Side-chain preferences of a nanobody against an Ada metal-binding domain protein

The starting design is a 123-residue nanobody, modelled with all three of its binding loops (CDRs) against a bacterial Ada DNA repair metal-binding domain-containing protein. Every structure and binding effect described here is computed rather than measured.

Target sequence: MWKLLDAQGEPSLSREPGRLGGHRRSKVYGRLDCPAALLALSKGGYRQHRVFFIDEPTAISAGFRPCGRCMVAEYRQWNSENRKQETECSSYHH

Starting design: EVQLVESGGGVVQPGRSLRLSCAASEFSLKFFSTHWVRQAPGKGLEWIGNIYPGGETDYNPSLKSLVTISRDDSTNTLYLQMNSLRAEDTAIYYCARAGDGGPEDGGPGLAYWGKGTLVTVSS

This is the structural model for those sequences.
Amino acid sequence: MWKLLDAQGEPSLSREPGRLGGHRRSKVYGRLDCPAALLALSKGGYRQHRVFFIDEPTAISAGFRPCGRCMVAEYRQWNSENRKQETECSSYHH
Amino acid sequence: EVQLVESGGGVVQPGRSLRLSCAASEFSLKFFSTHWVRQAPGKGLEWIGNIYPGGETDYNPSLKSLVTISRDDSTNTLYLQMNSLRAEDTAIYYCARAGDGGPEDGGPGLAYWGKGTLVTVSS
């Protein structure tokens, strides 16, 4: 059994290994072979906050965003959608 | 383009408190780690602390009792509250945002910076 995060960001056991990695505190997800993530892990800096997801919809539901270095296309789409999240004088973006 | 604009600096007396603001544009603070950093005259950069997307904060241990970082997501504004100011707190204060890949870039990864706001603590 593998420890992953579910769509609510809670620990969950899975029969399948995670297909994506993430950093719990920054709320960024990316590919398991992301060069930036592998470099950070080799320095020992962020291992204690490393998390895993089964797929992208799960990571997104858990409140994570795509890494702008290893998932550039997904990040660009996400950024264009989330840069417009707030409107003037709105109490909620609606 | 990502922009960060600090404000609230000025001359304050020792022992007083001051709150700095950082207005962010072209990104939402709730999705990126953001930091406060300062530079005293003739000194290097000193990291003050950061706030993560989920609202958790980390602070420089030497400053932890004197500062508080917060943000207001509705106005997309980051704050630094400083208490019991001393002459050694005189510095230019910057807000900065993590890069697009986040903190897993192997270091402070501060890709976007404001121009800074000067705080002078003087009697």

Numbering runs sequentially along each chain and follows no antibody scheme. In CDR1, F31 and F32 lie on a patch formed by target R65, Y75, W78 and N82, while E26 pairs with target R83. CDR2 gathers Y52, E56 and D58 around target R25. In CDR3, D100 hydrogen-bonds to target R65, G68 and Y75, and P103 rests on target H23 and Y46. Each design below is made from and compared with the best so far, called the reference.

1. The swap F32M replaces a CDR1 ring that rests on target R65, Y75 and W78. Assuming the binder acquires it, the complex is predicted to be less stable, and the starting design remains the reference. The variant cannot be placed reliably, so its contacts are unknown. A flexible methionine may suit this largely aromatic patch less well than a flat ring does.

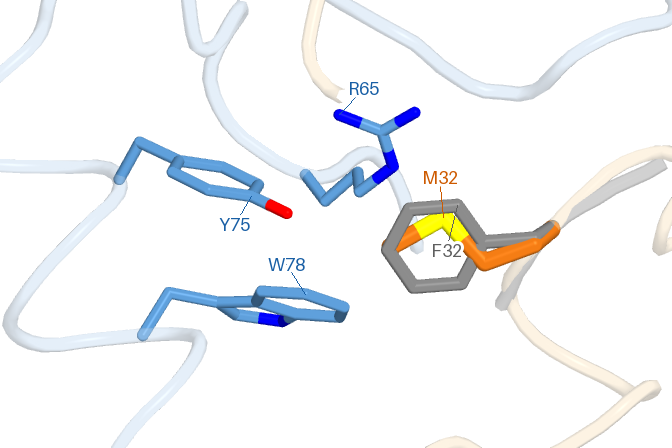
F32M beside target R65, Y75 and W78, with the old side chain in gray, the new one in orange and target residues in blue. Dashes in these pictures mark polar contacts in a single prediction; the discussion ignores those that don't recur across predictions.

2. This design combines F31Q and Y52E. Binder F31 lies against target W78 and N82, with a backbone hydrogen bond to target R65, and binder Y52 leans on target R25. The pair is expected to be strongly detrimental to binding and is set aside. No dependable pose emerges. Losing aromatic surface from two loops is a plausible cause, though the cost cannot be divided between them.

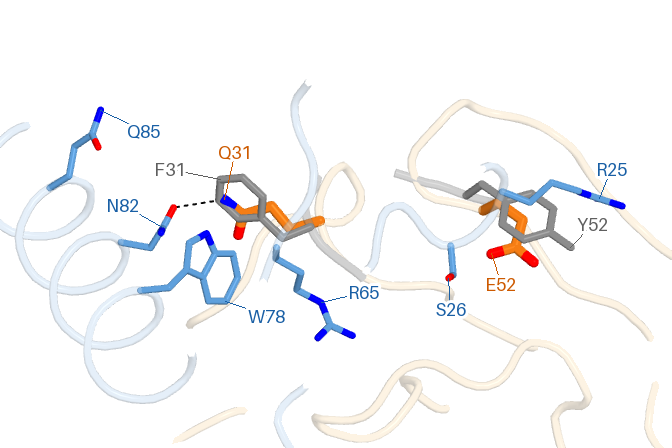
F31Q and Y52E with target R25, S26, R65, W78, N82 and Q85.

3. S28R and G102F enlarge two small binder residues: S28 grazes target N82 and Q85, and G102 grazes target V28. Together they appear to favor predicted binding, and this design becomes the reference. The new R28 lies along target R83 and K84, while F102 settles among target G22, H23, V28, Y29, G30, C34, A37, Y46 and C67. Filling this largely nonpolar pocket probably helps, although neither swap is tested alone.

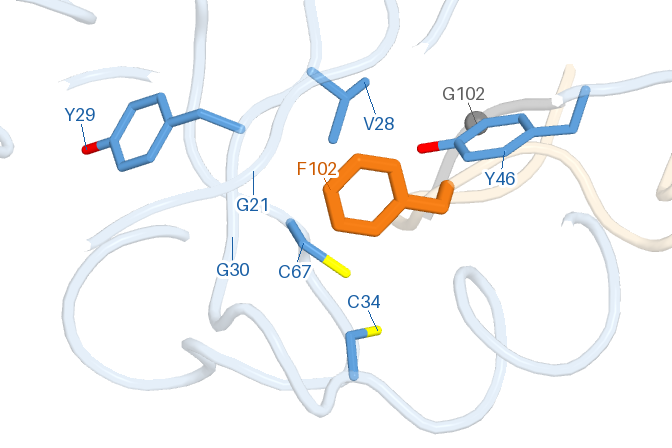
G102F with target G21, V28, Y29, G30, C34, Y46 and C67.

4. G99R alters a glycine that brushes target R65, and F102G removes the ring from the pocket. With both swaps, the modelled complex is less stable, so the reference stands. Binder R99 only skims target Y75, and G102 only skims target V28 and C67. Binder P103 and E104 pick up nearby contacts, but these seem not to compensate for the vacated pocket.

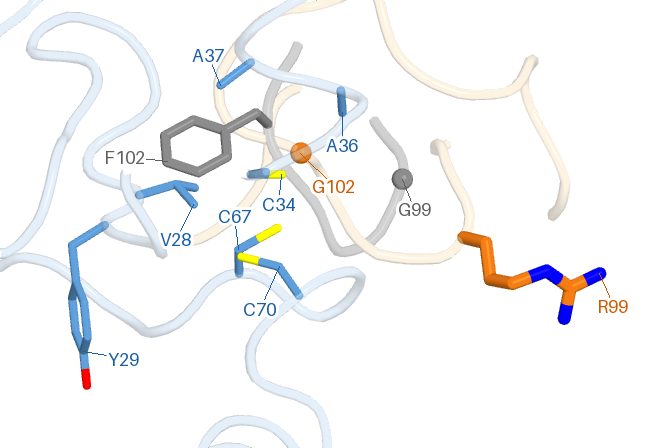
F102G and G99R with target V28, Y29, C34, A36, A37, C67 and C70.

5. P53S changes a proline seated on target S26 and K27, and G101S a glycine in light contact with target V28, R65 and C67 to R69. Relative to the reference, the pair is predicted to be detrimental to binding and is dropped. Binder S53 hydrogen-bonds to the backbone of target S26 but leaves target K27, and binder S101 makes only glancing contact. Either serine might also disturb the shape of its loop.

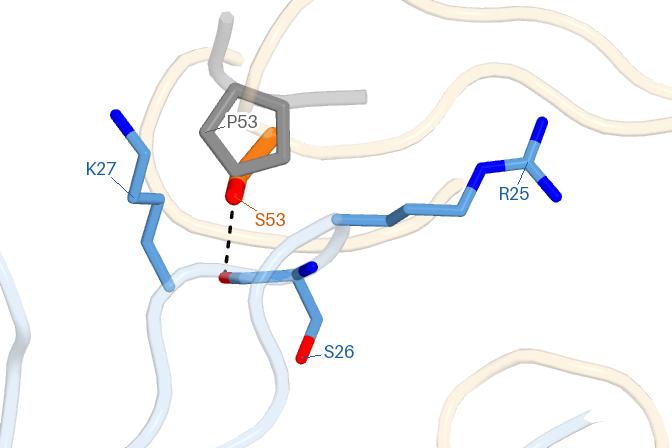
P53S with target R25, S26 and K27.

6. F102Y adds a hydroxyl to the pocket ring, and E104D shortens a side chain that forms a salt bridge with target R69. In the computation, the two together appear binding-neutral, leaving the reference unchanged. Binder Y102 keeps most pocket contacts and hydrogen-bonds to the backbone of target G30, while D104 has no lasting partner. Both swaps may be tolerated, or a gain may offset a loss.

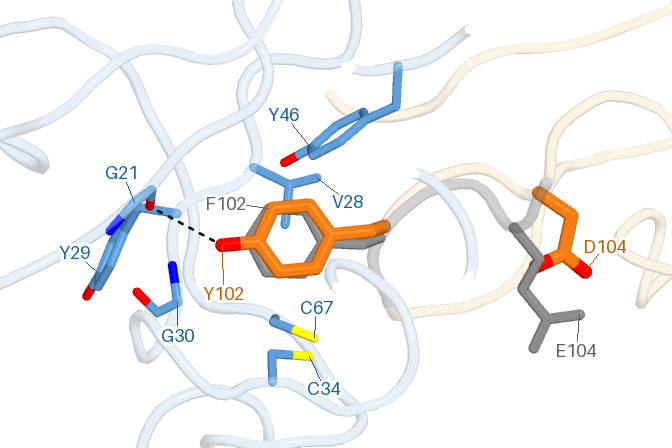
F102Y and E104D with target G21, V28, Y29, G30, C34, Y46 and C67.

7. R28L replaces the arginine lying along target R83 and K84, and R97K one that just reaches target Y75. Should the binder acquire both, the complex is expected to be about as stable as before, and the reference is retained. Binder L28 covers target R83, K84 and Q85, while K97 makes no steady contact. Position 28 thus seems to offer surface for packing, with little need for charge.

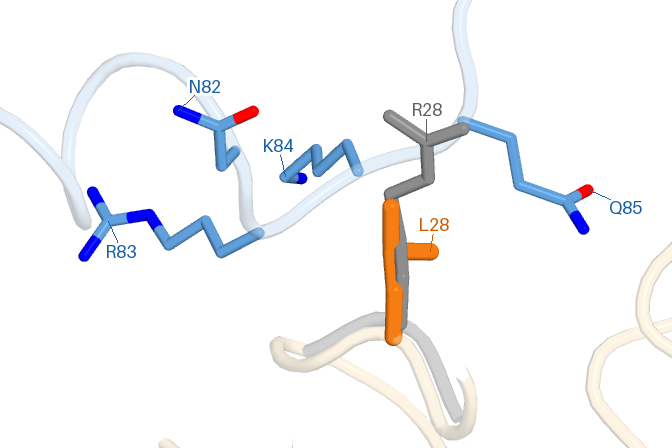
R28L with target N82, R83, K84 and Q85.

8. R97I changes the same arginine near target Y75, and D105P removes an aspartate that forms a salt bridge with target K43 in the reference. The pair is predicted to be highly detrimental to binding and is not kept. Without a trustworthy pose, contacts cannot explain the result. A branched residue at the base of CDR3, or a rigid proline within it, could distort the loop.

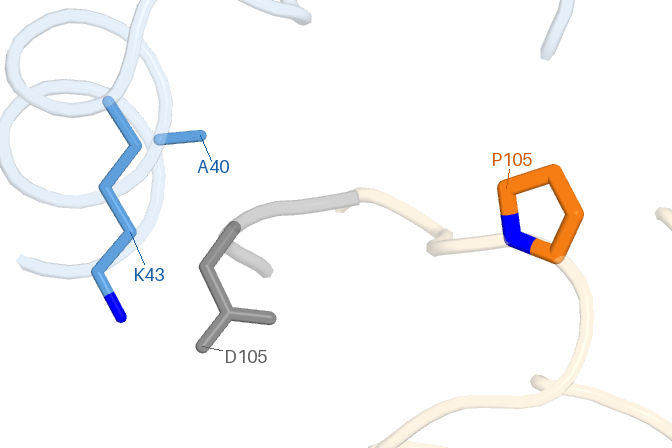
D105P with target A40 and K43, the variant laid onto the earlier design's pose.

9. G107I places a bulky, branched side chain at a CDR3 position with no persistent target contact. Taken on its own, it appears to favor predicted binding strongly, and the design becomes the reference. The contacts do not explain why: I107 also stays clear of the target, and binder D105 ceases to rest on target K43. Isoleucine may restrict the loop to a shape suited to binding.

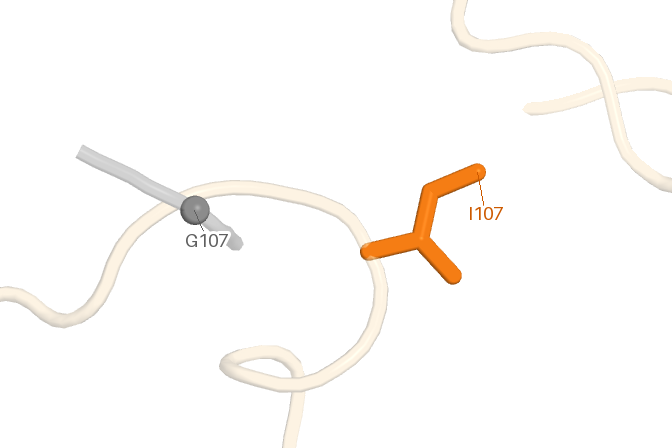
G107I, with the old binder laid onto the new pose and no target residue close enough to draw.

10. E26G removes the glutamate that now pairs with target R83 and K84, and F102P replaces the pocket ring. Assuming both swaps, the computed complex is less stable, and neither is carried forward. Binder G26 scarcely reaches target R83, and P102 meets only target A36, A37 and Y46. Lost salt bridges and an underfilled pocket could both contribute.

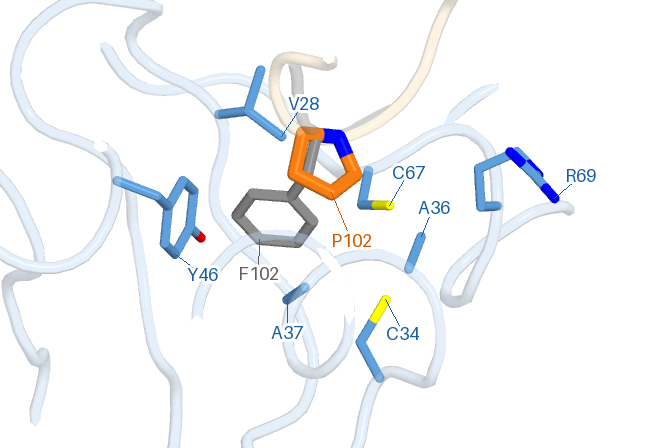
F102P with target V28, C34, A36, A37, Y46, C67 and R69.

11. E26T and F102L alter the same salt-bridging glutamate and pocket ring. Against the reference, they are expected to be severely detrimental to binding, and both are discarded. Binder T26 merely brushes target R83 and K84, and L102 retains only target V28, C34 and A37. Binder R28 and D73 also lose hold of target Q85. Nonpolar character alone may not satisfy the pocket, but the missing salt bridges confound that reading.

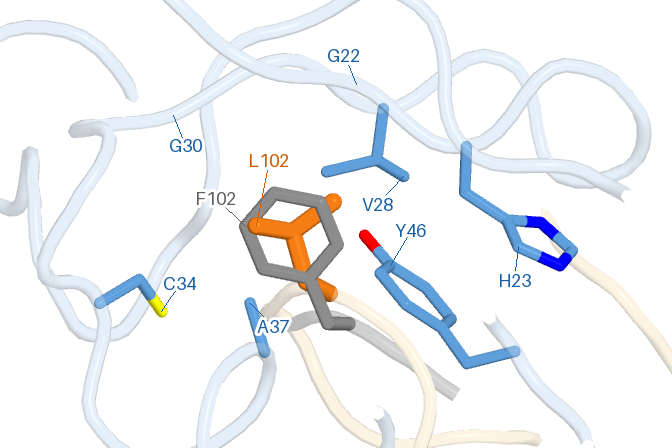
F102L with target G22, H23, V28, G30, C34, A37 and Y46.

12. F32E puts an acid in place of the ring on target R65, Y75 and W78. By itself, the swap appears to disfavor modelled binding, so the reference holds. Binder E32 forms a salt bridge with target R65 but leaves both aromatic residues. Target R65 also loses its hydrogen bond to binder F31 and lies near the like-charged binder R97. The new charge pair seems a poor trade for aromatic packing.

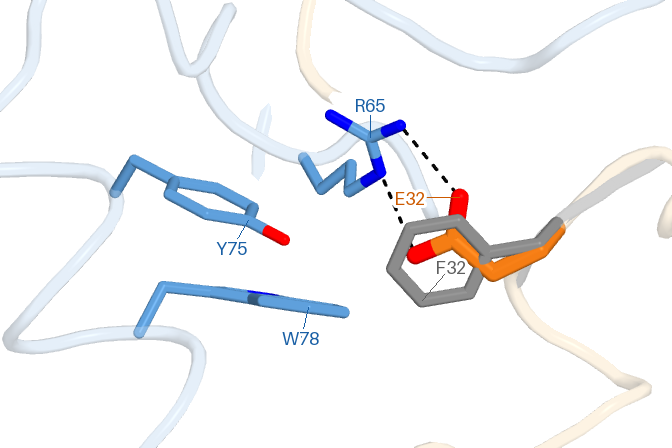
F32E with target R65, Y75 and W78.

13. R28Y replaces the arginine now resting on target R83, K84 and Q85, and F102W enlarges the pocket ring. With both, the complex is predicted to be about as stable as before, and the reference stays. Binder Y28 lies on target N82, R83 and K84, while W102 occupies the pocket, gaining target A36 and giving up target G30. The pocket apparently accepts a larger aromatic group.

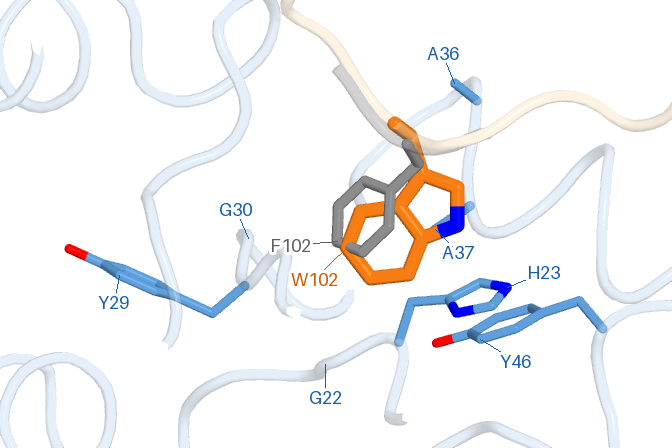
F102W with target G22, H23, Y29, G30, A36, A37 and Y46.

14. P53E exchanges the proline on target S26 and K27 for glutamate. The swap is computed to be strongly detrimental to binding and is rejected. Binder E53 touches only target S26, and binder E56 loses its salt bridge to target R24. Although this stretch of the target is basic, the added acid finds no charged partner, which suggests that proline's fit or rigidity matters more.

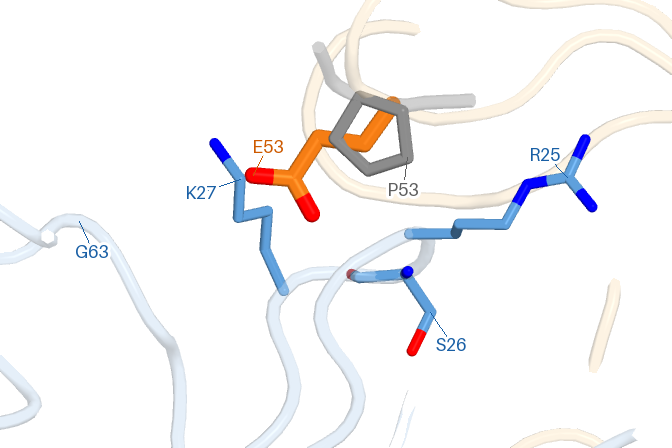
P53E with target R25, S26, K27 and G63.

15. G54N gives a side chain to a CDR2 position without steady target contact, and D105E lengthens an acid that now only grazes target K43. Taken together, they appear to favor predicted binding, and the design becomes the reference. Binder N54 lies against target R25 and K27, with a hydrogen bond between its backbone and that of target R25. Binder E105 still only grazes target K43, but binder E104 gains a salt bridge with target R69. The benefit could come from either loop.

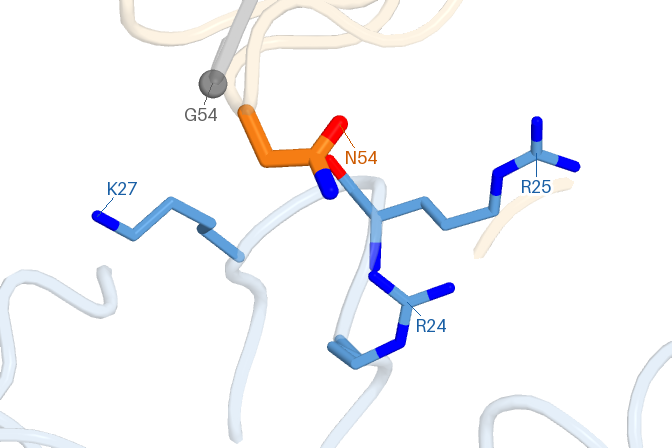
G54N with target R24, R25 and K27.

16. F27Y alters a residue whose backbone hydrogen-bonds to that of target R83, and F32L replaces the ring on target R65, Y75 and W78. If the binder takes both, the complex is expected to be less stable, so the reference is kept. Binder Y27 preserves the backbone bond, whereas L32 reaches only target R65. Lost aromatic packing is the likelier cause, in line with the other swaps at position 32.

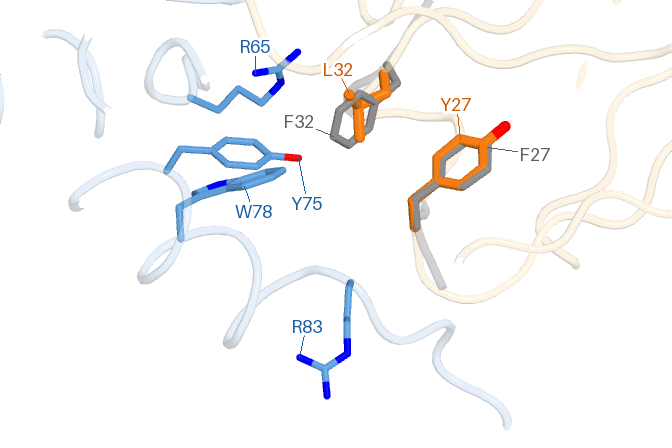
F32L and F27Y with target R65, Y75, W78 and R83.

17. E26W replaces the glutamate paired with target R83 and K84, and P53E the proline on target S26 and K27. Relative to the reference, the pair is predicted to be very detrimental to binding and is not adopted. Binder W26 only skims target R83 and E86, and neighboring CDR1 contacts fall away. Binder E53 gains a backbone hydrogen bond with target R25 but leaves target K27. Because P53E alone carries a large predicted cost, the share due to E26W is uncertain.

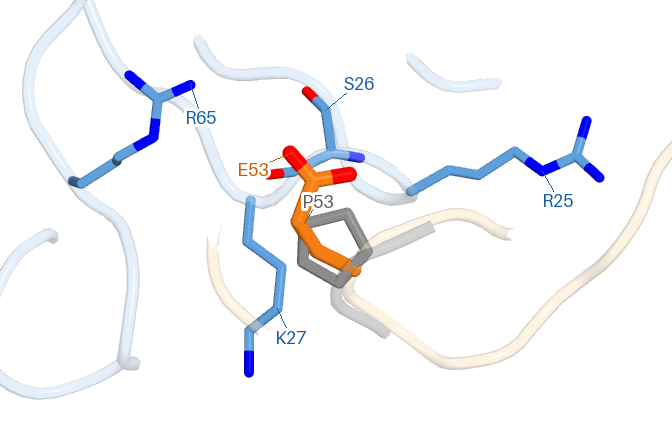
P53E with target R25, S26, K27 and R65.

The best overall is design 15, which carries S28R, G54N, G102F, D105E and G107I. It is predicted to bind far better than the starting design, and its interface is modelled with confidence.

Final design: EVQLVESGGGVVQPGRSLRLSCAASEFRLKFFSTHWVRQAPGKGLEWIGNIYPNGETDYNPSLKSLVTISRDDSTNTLYLQMNSLRAEDTAIYYCARAGDGFPEEGIPGLAYWGKGTLVTVSS

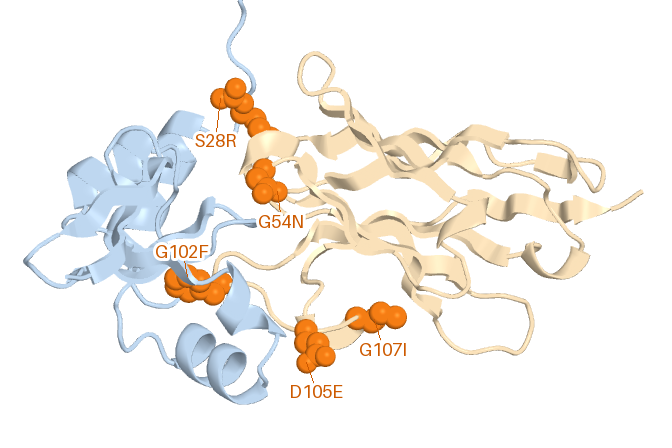
The whole final complex, with the target in pale blue, the binder in pale orange and the side chains that differ from the start as orange spheres.

Against this target, the predictions favor aromatic rings at two sites. Binder position 102 fills the pocket around target V28, C34, Y46 and C67 with phenylalanine, and designs bearing tyrosine or tryptophan there fare similarly. Binder F32, alongside F31, covers the patch around target R65, Y75 and W78. The predictions also favor proline at binder position 53 and isoleucine at 107, the latter without direct target contact, as well as N54 and E105 as a pair.

Around these positions, the favored design meets basic residues with acids: binder E26 pairs with target R83 and K84, binder E56 and D58 with target R25, and binder E104 with target R69, though none of these pairings is tested alone. Binder D100, never varied, supplies hydrogen bonds, and position 28 appears to accept arginine, leucine or tyrosine. The predictions argue against non-aromatic residues at 32 and against glutamate at 53, however inviting the nearby positive charge. With less certainty, because the swaps come in pairs, they also disfavor glycine, proline or leucine at 102, removing the acid at 26, stripping the rings from 31 and 52, and combining isoleucine at 97 with proline at 105.